# Substitutions in a minibinder against a YdhG-like protein

The starting design is an 88-residue minibinder that sits against a YdhG-like domain-containing protein from Actinomycetes, mainly through binder helices 3 and 4. Every structure and binding effect described here is a computed prediction, not a measurement.

Target: MTIKTLDEHLETIPNADNRARMVDVLDWVSCKFPELEPRIAWNQPMSTHHGTYIIGFSAASKHMAMAPERATMIRFEQIMRERGTDFGKMFARQPWNKPFDYELLDTFIQHQLAEKQDISPFWRPQS

Starting binder: PLTPAQRERWLNNPEYRERMAGLLEYFGATDVDDLTPEEMAEYDAMFDELYDLIAARIRAEYPSISDAELEGLTEEVMYKTYGEVMSR

The predicted pose of the binder on its target:
Amino acid sequence: MTIKTLDEHLETIPNADNRARMVDVLDWVSCKFPELEPRIAWNQPMSTHHGTYIIGFSAASKHMAMAPERATMIRFEQIMRERGTDFGKMFARQPWNKPFDYELLDTFIQHQLAEKQDISPFWRPQS
Amino acid sequence: PLTPAQRERWLNNPEYRERMAGLLEYFGATDVDDLTPEEMAEYDAMFDELYDLIAARIRAEYPSISDAELEGLTEEVMYKTYGEVMSR
């Protein structure tokens, strides 16, 4: 199934409270970082800046996840361990039954924007 | 930097969607939520191994690729294939 809109992605989240949480998180990102361009890519919501990937999100029945890129996950690995964040190489997982960690999300996005402000988008060739 | 056509070849390579789907199939599951905590830890390790495999293959084909471009393309392949598998 191909998902092209936010509403289609939200339909894959059967629990109404979890859907509302995803909407709240995405709205928070848009409010705090209005320069980011939200879109659906690869069936999942993401936020970009000037065509450059900043952060993506995914949902499962027991958690949602945020994916700020590997370098950012490495940079904040110790902080995530200290906060008890469940994470792997790519995803920082946020259980639906616990408060969403907006401080960590803010940290991820700010770092991503700072790291990318002086470079070309990763997937565009240079002339 | 890779051309758009070079990037699309990696993004559209069906092997990686098949490998991503295989991570759940190893446990006989269709959703990560069906995994026990022990199985989820194993899945996470296998997910990370797939990331490393893709990154290593991209680097082998394009030895002069920057770390930033390598990371970006690898993550896009992982994110795309994860989304495709989890939306079934």
């Amino acid at each position: 199934m191909t998902i092209k809109t936010l509403d289609e992605h939200l339909e894959t989240i059967p629990n109404a409270d979890n859907r509302a949480r995803m909407v709240d998180v995405l709205d928070w990102v848009s409010c705090k970082f209005p320069e980011l361009e939200p879109r659906i890519a690869w069936n999942q919501p993401m936020s970009t800046h000037h065509g450059t990937y900043i952060i993506g999100f995914s949902a499962a029945s027991k958690h949602m996840a945020m994916a700020p890129e590997r370098a950012t996950m490495i940079r904040f690995e110790q902080i995530m361990r200290e906060r008890g964040t469940d994470f792997g190489k790519m995803f920082a997982r946020q259980p639906w039954n616990k408060p969403f960690d907006y401080e960590l999300l803010d940290t991820f996005i700010q770092h991503q924007l700072a790291e990318k402000q002086d470079i070309s988008p990763f997937w565009r060739p240079q002339s | 930097p890779l051309t758009p056509a070079q990037r699309e070849r990696w993004l559209n390579n069906p092997e990686y969607r098949e490998r991503m789907a295989g991570l759940l199939e190893y446990f006989g599951a269709t959703d990560v939520d069906d995994l026990t905590p022990e199985e989820m830890a194993e899945y996470d390790a296998m997910f990370d191994e797939l990331y490393d495999l893709i990154a290593a293959r991209i680097r082998a084909e394009y030895p002069s690729i920057s770390d930033a471009e390598l990371e970006g393309l690898t993550e896009e392949v992982m994110y795309k294939t994860y989304g495709e598998v989890m939306s079934r």

On binder helix 3, F47 rests against target M90 and F91, while D44 and D52 form salt bridges with target R93 and K89, respectively. Helix 4 sets Y79 among target W42, Q44, G56 and M90, and a binder loop reaches target S61. Each mutant is compared with the baseline, the best design so far.

## 1. What does E75Q do in helix 4?

Prediction: The mutant ranks higher and becomes the baseline. The glutamate hydrogen-bonds to the backbone of target R70 but lies near the negatively charged target E69. Neutral glutamine bonds instead to target Y53 and the P68 backbone, and touches M90. Relief of charge repulsion probably contributes.

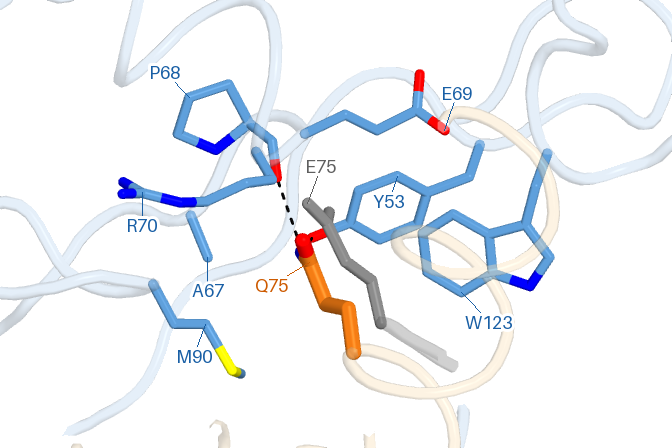
E75Q near target Y53, P68 and E69, with the old side chain gray, the new one orange and target residues blue. Throughout, dashed lines are the polar contacts of just the one model drawn; some don't hold up in repeat predictions, and the text doesn't count them.

## 2. How does D33L fare in the loop?

Prediction: It is expected to help and is carried forward. Aspartate hydrogen-bonds to target S61, whereas leucine lies against target T12, A59 and A60, a patch that seems to suit a nonpolar side chain. The backbones of binder V32 and L35 take over the bonding to S61.

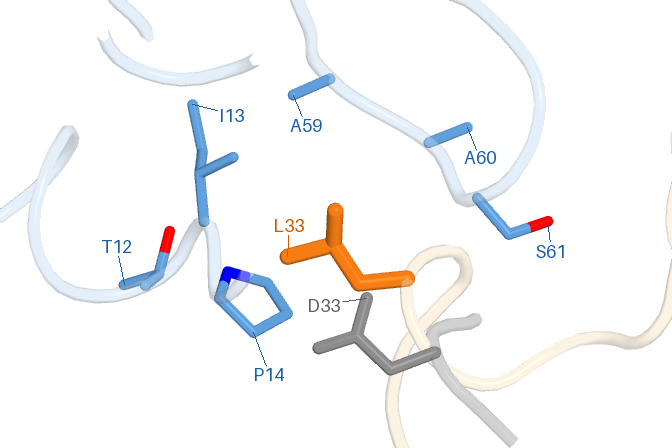
D33L near target T12, A59, A60 and S61, with the old binder laid onto the new pose.

## 3. What follows from F47N in helix 3?

Prediction: This mutant ranks lower. The phenylalanine ring meets target M90 and F91, but the small, polar asparagine finds no lasting contact. Lost hydrophobic packing is the likely cost.

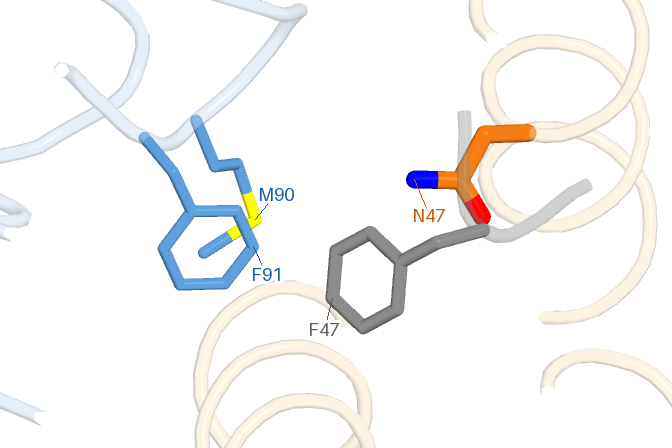
F47N beside target M90 and F91.

## 4. What does L33E do in the loop?

Prediction: It is expected to hurt, so leucine stays. Glutamate touches target P14 and A60 but gives up T12 and A59, and binder V32 loses its backbone bond to target S61. A charge seems poorly suited to this largely nonpolar patch.

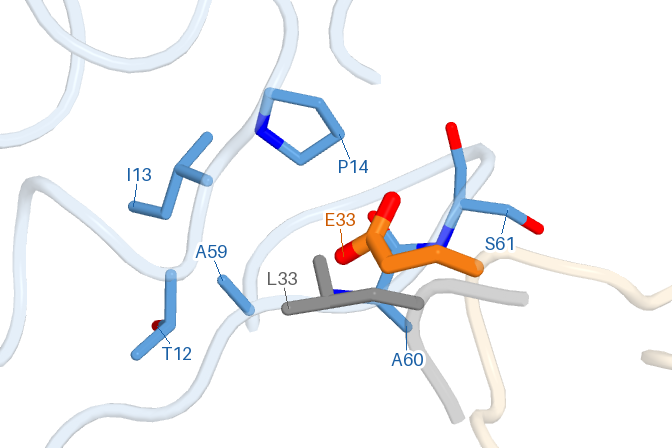
L33E among target T12, P14, A59 and A60.

## 5. How does L33Y compare?

Prediction: Tyrosine ranks higher and enters the baseline. It keeps leucine's contacts with target A59 and A60 and trades T12 for I13 and P14. The broad, uncharged ring may cover the patch more fully.

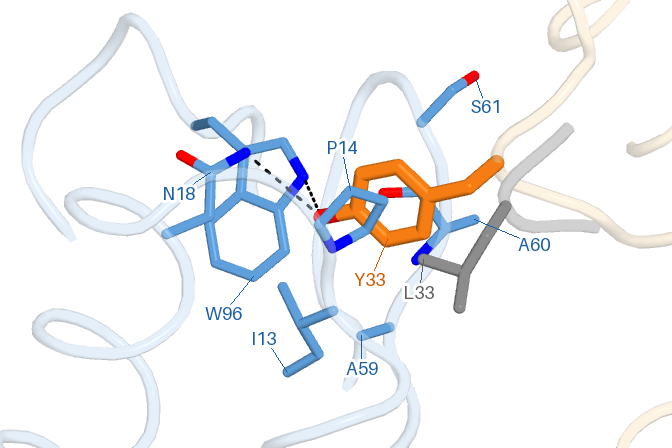
L33Y among target I13, P14, A59 and A60.

## 6. What happens with L35V in the loop?

Prediction: The mutant ranks far lower. The leucine's backbone bond to target S61 gives way to valine contact with target K62, and binder V32 lets go of target A60 and S61. Branching close to the backbone may change how the loop sits.

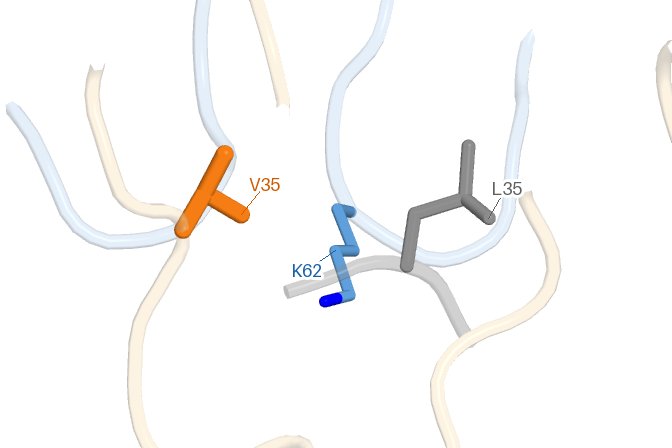
L35V near target K62, with the old binder laid onto the new pose.

## 7. What does D48P do in helix 3?

Prediction: It is expected to hurt badly. Aspartate hydrogen-bonds to the backbone of target K89 and forms a salt bridge with target R93. With proline, the binder cannot be placed reliably, so its contacts are unknown. Proline lacks the charge and may also distort the helix.

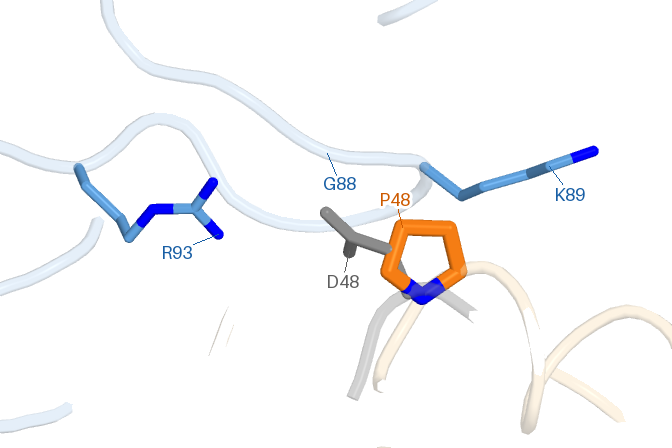
D48P near target G88, K89 and R93.

## 8. How does F47I fare in helix 3?

Prediction: Isoleucine ranks lower. Although hydrophobic, it does not maintain the ring's contacts with target M90 and F91, and the binder shifts. Together with F47N, this suggests that reach and shape matter here.

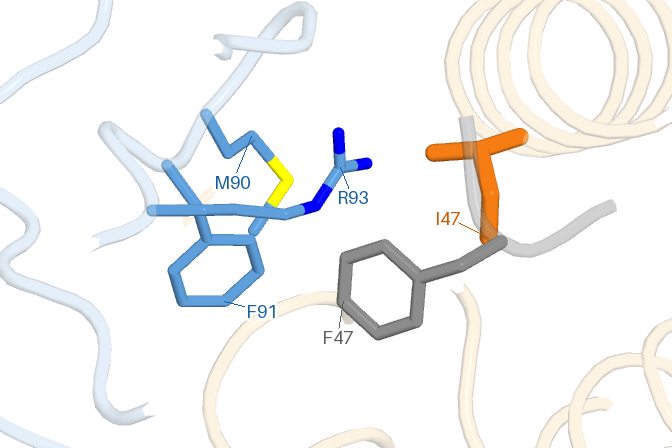
F47I beside target M90, F91 and R93.

## 9. What follows from Y79R in helix 4?

Prediction: The substitution is expected to hurt. Tyrosine nestles among target W42, Q44, Y53, G56, M90 and F91 and bonds to the F57 backbone. Arginine retains W42 and M90 and bonds to Q44, but its flexible, charged chain apparently fills the site less well.

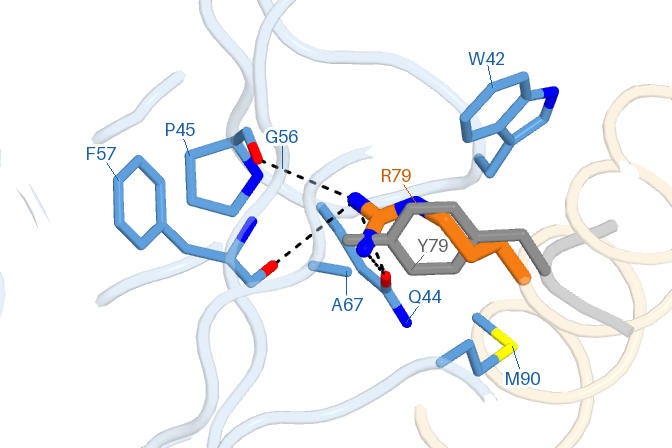
Y79R among target W42, Q44, F57 and M90.

## 10. What happens with G83Y in helix 4?

Prediction: It ranks lower. Glycine's backbone bond to target N43 is replaced by tyrosine contacts with target W42 and Q44. The binder moves, perhaps to accommodate the ring, and loses contacts at target S61, K62 and H63.

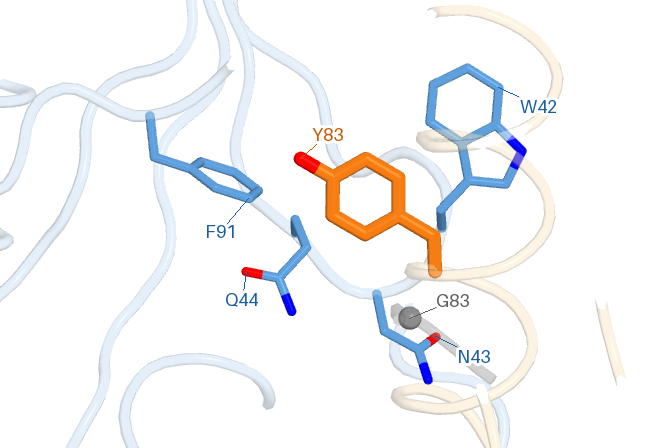
G83Y near target W42, N43 and Q44.

## 11. What does E71Q do in helix 4?

Prediction: The ranking is about level, and the baseline keeps glutamate. Both side chains lean on target R70, so the negative charge appears to add little.

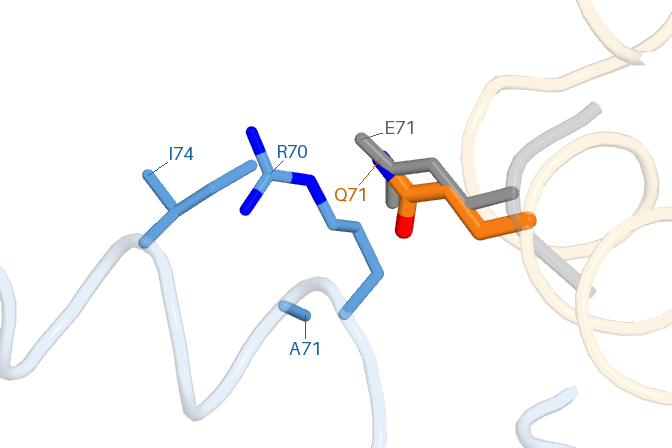
E71Q beside target R70 and A71.

## 12. How does E76W fare in helix 4?

Prediction: Tryptophan is expected to hurt. Both residues touch target W42 and W123, but only glutamate hydrogen-bonds to W123. Extra aromatic surface seemingly does not repay the loss of that bond.

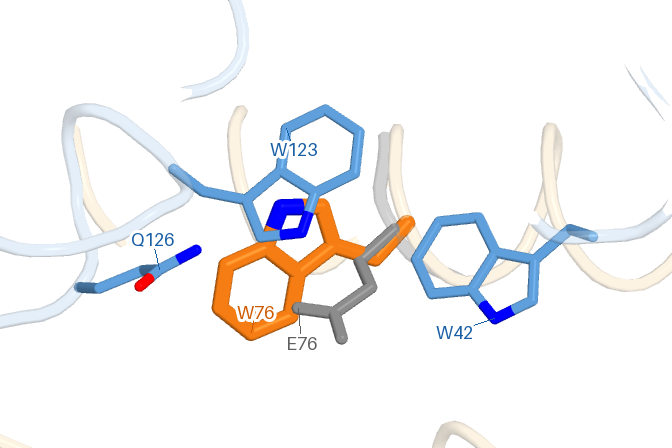
E76W near target W42 and W123.

## 13. What follows from D44E in helix 3?

Prediction: This mutant ranks lower. Glutamate preserves the salt bridge with target R93 but loses aspartate's hydrogen bond to target H63. The binder loop's backbone bonds to target S61 also disappear. With charge unchanged, the extra length is the probable cause.

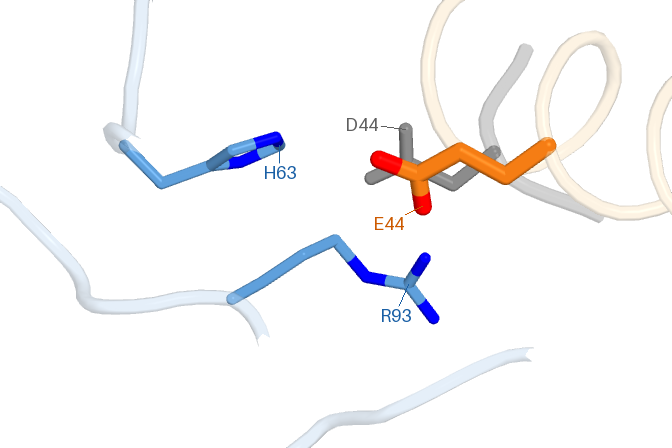
D44E beside target H63 and R93.

## 14. What does L35H do in the loop?

Prediction: A large drop in rank follows. Histidine only grazes target K62, and binder positions 32 and 35 lose their backbone bonds to target S61. Valine has a similar effect, suggesting that leucine's particular shape supports the loop.

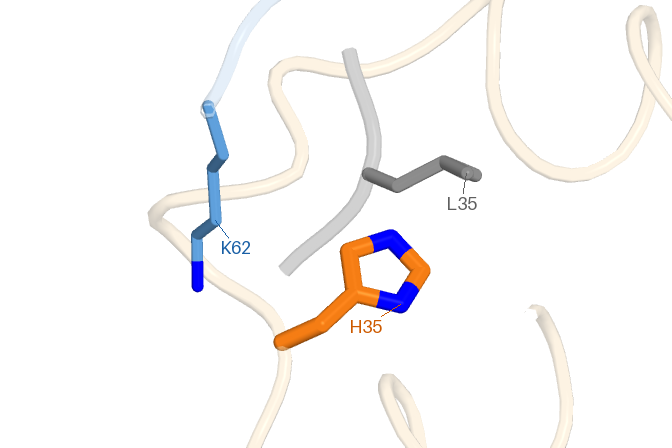
L35H near target K62, with the old binder laid onto the new pose.

## 15. What happens with M40Y in helix 3?

Prediction: It ranks far lower. Methionine lies against target A60, K62 and H63. Tyrosine loses K62 and gains a hydrogen bond to H63, while binder D44 loses its own bond to H63 and binder D48 its salt bridge with target R93. The ring may disturb this polar network.

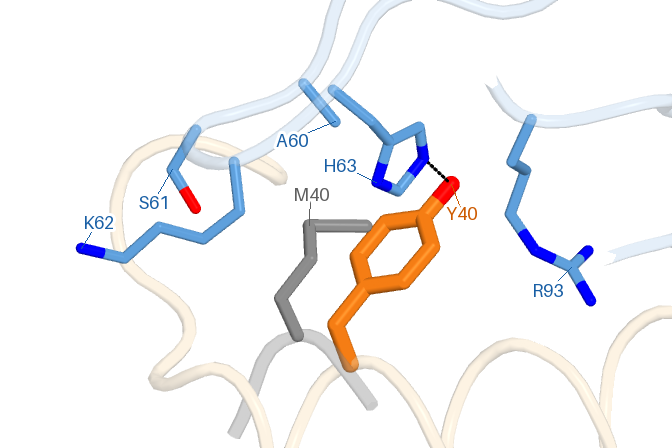
M40Y among target A60, K62, H63 and R93.

## 16. How does G72A fare in helix 4?

Prediction: Alanine is expected to help and joins the baseline. Neither residue holds a contact with the target, so local contacts do not explain the gain, though alanine may steady the helix. The binder also shifts, bringing its D31 to target S61 and K62 as its V32 leaves target A60 and S61.

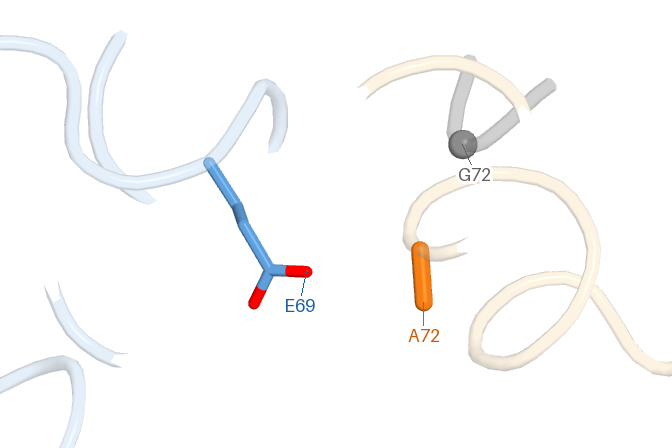
G72A near target E69.

## The resulting design

The best design carries D33Y + G72A + E75Q. It ranks far higher than the start, and its interface is predicted with confidence.

Final binder: PLTPAQRERWLNNPEYRERMAGLLEYFGATDVYDLTPEEMAEYDAMFDELYDLIAARIRAEYPSISDAELEALTQEVMYKTYGEVMSR

In the shifted pose, binder Y33 lies against target K62, H63, R93 and P95 and hydrogen-bonds to target D86. Its earlier nonpolar contacts therefore depend on the pose.

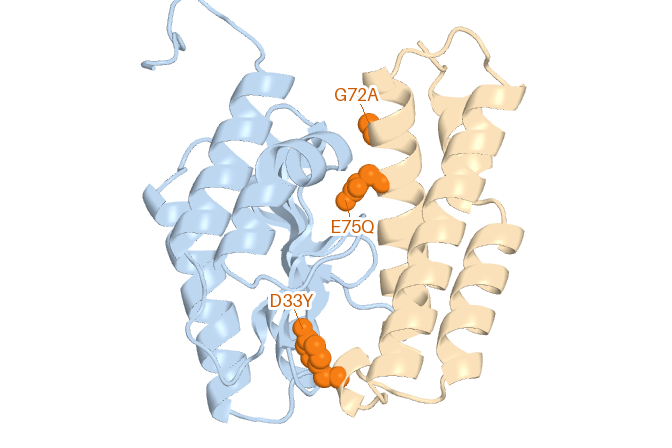
The final complex, with the target pale blue, the binder pale orange and side chains that differ from the start as orange spheres.

## What this target wants

The predictions favor an aromatic core, with binder F47 against target M90 and F91, and binder Y79 between target W42 and M90. Around it, they favor short acidic side chains at binder 44 and 48, near target R93 and K89, and glutamate over tryptophan at binder 76. Neutral glutamine is preferred at binder 75, tyrosine at 33 and alanine at 72, while 71 accepts glutamate or glutamine.

They disfavor acidic residues at binder 33, proline at 48, tyrosine at 40 or 83, valine or histidine in place of L35, and the tested nonaromatic replacements for F47 and Y79.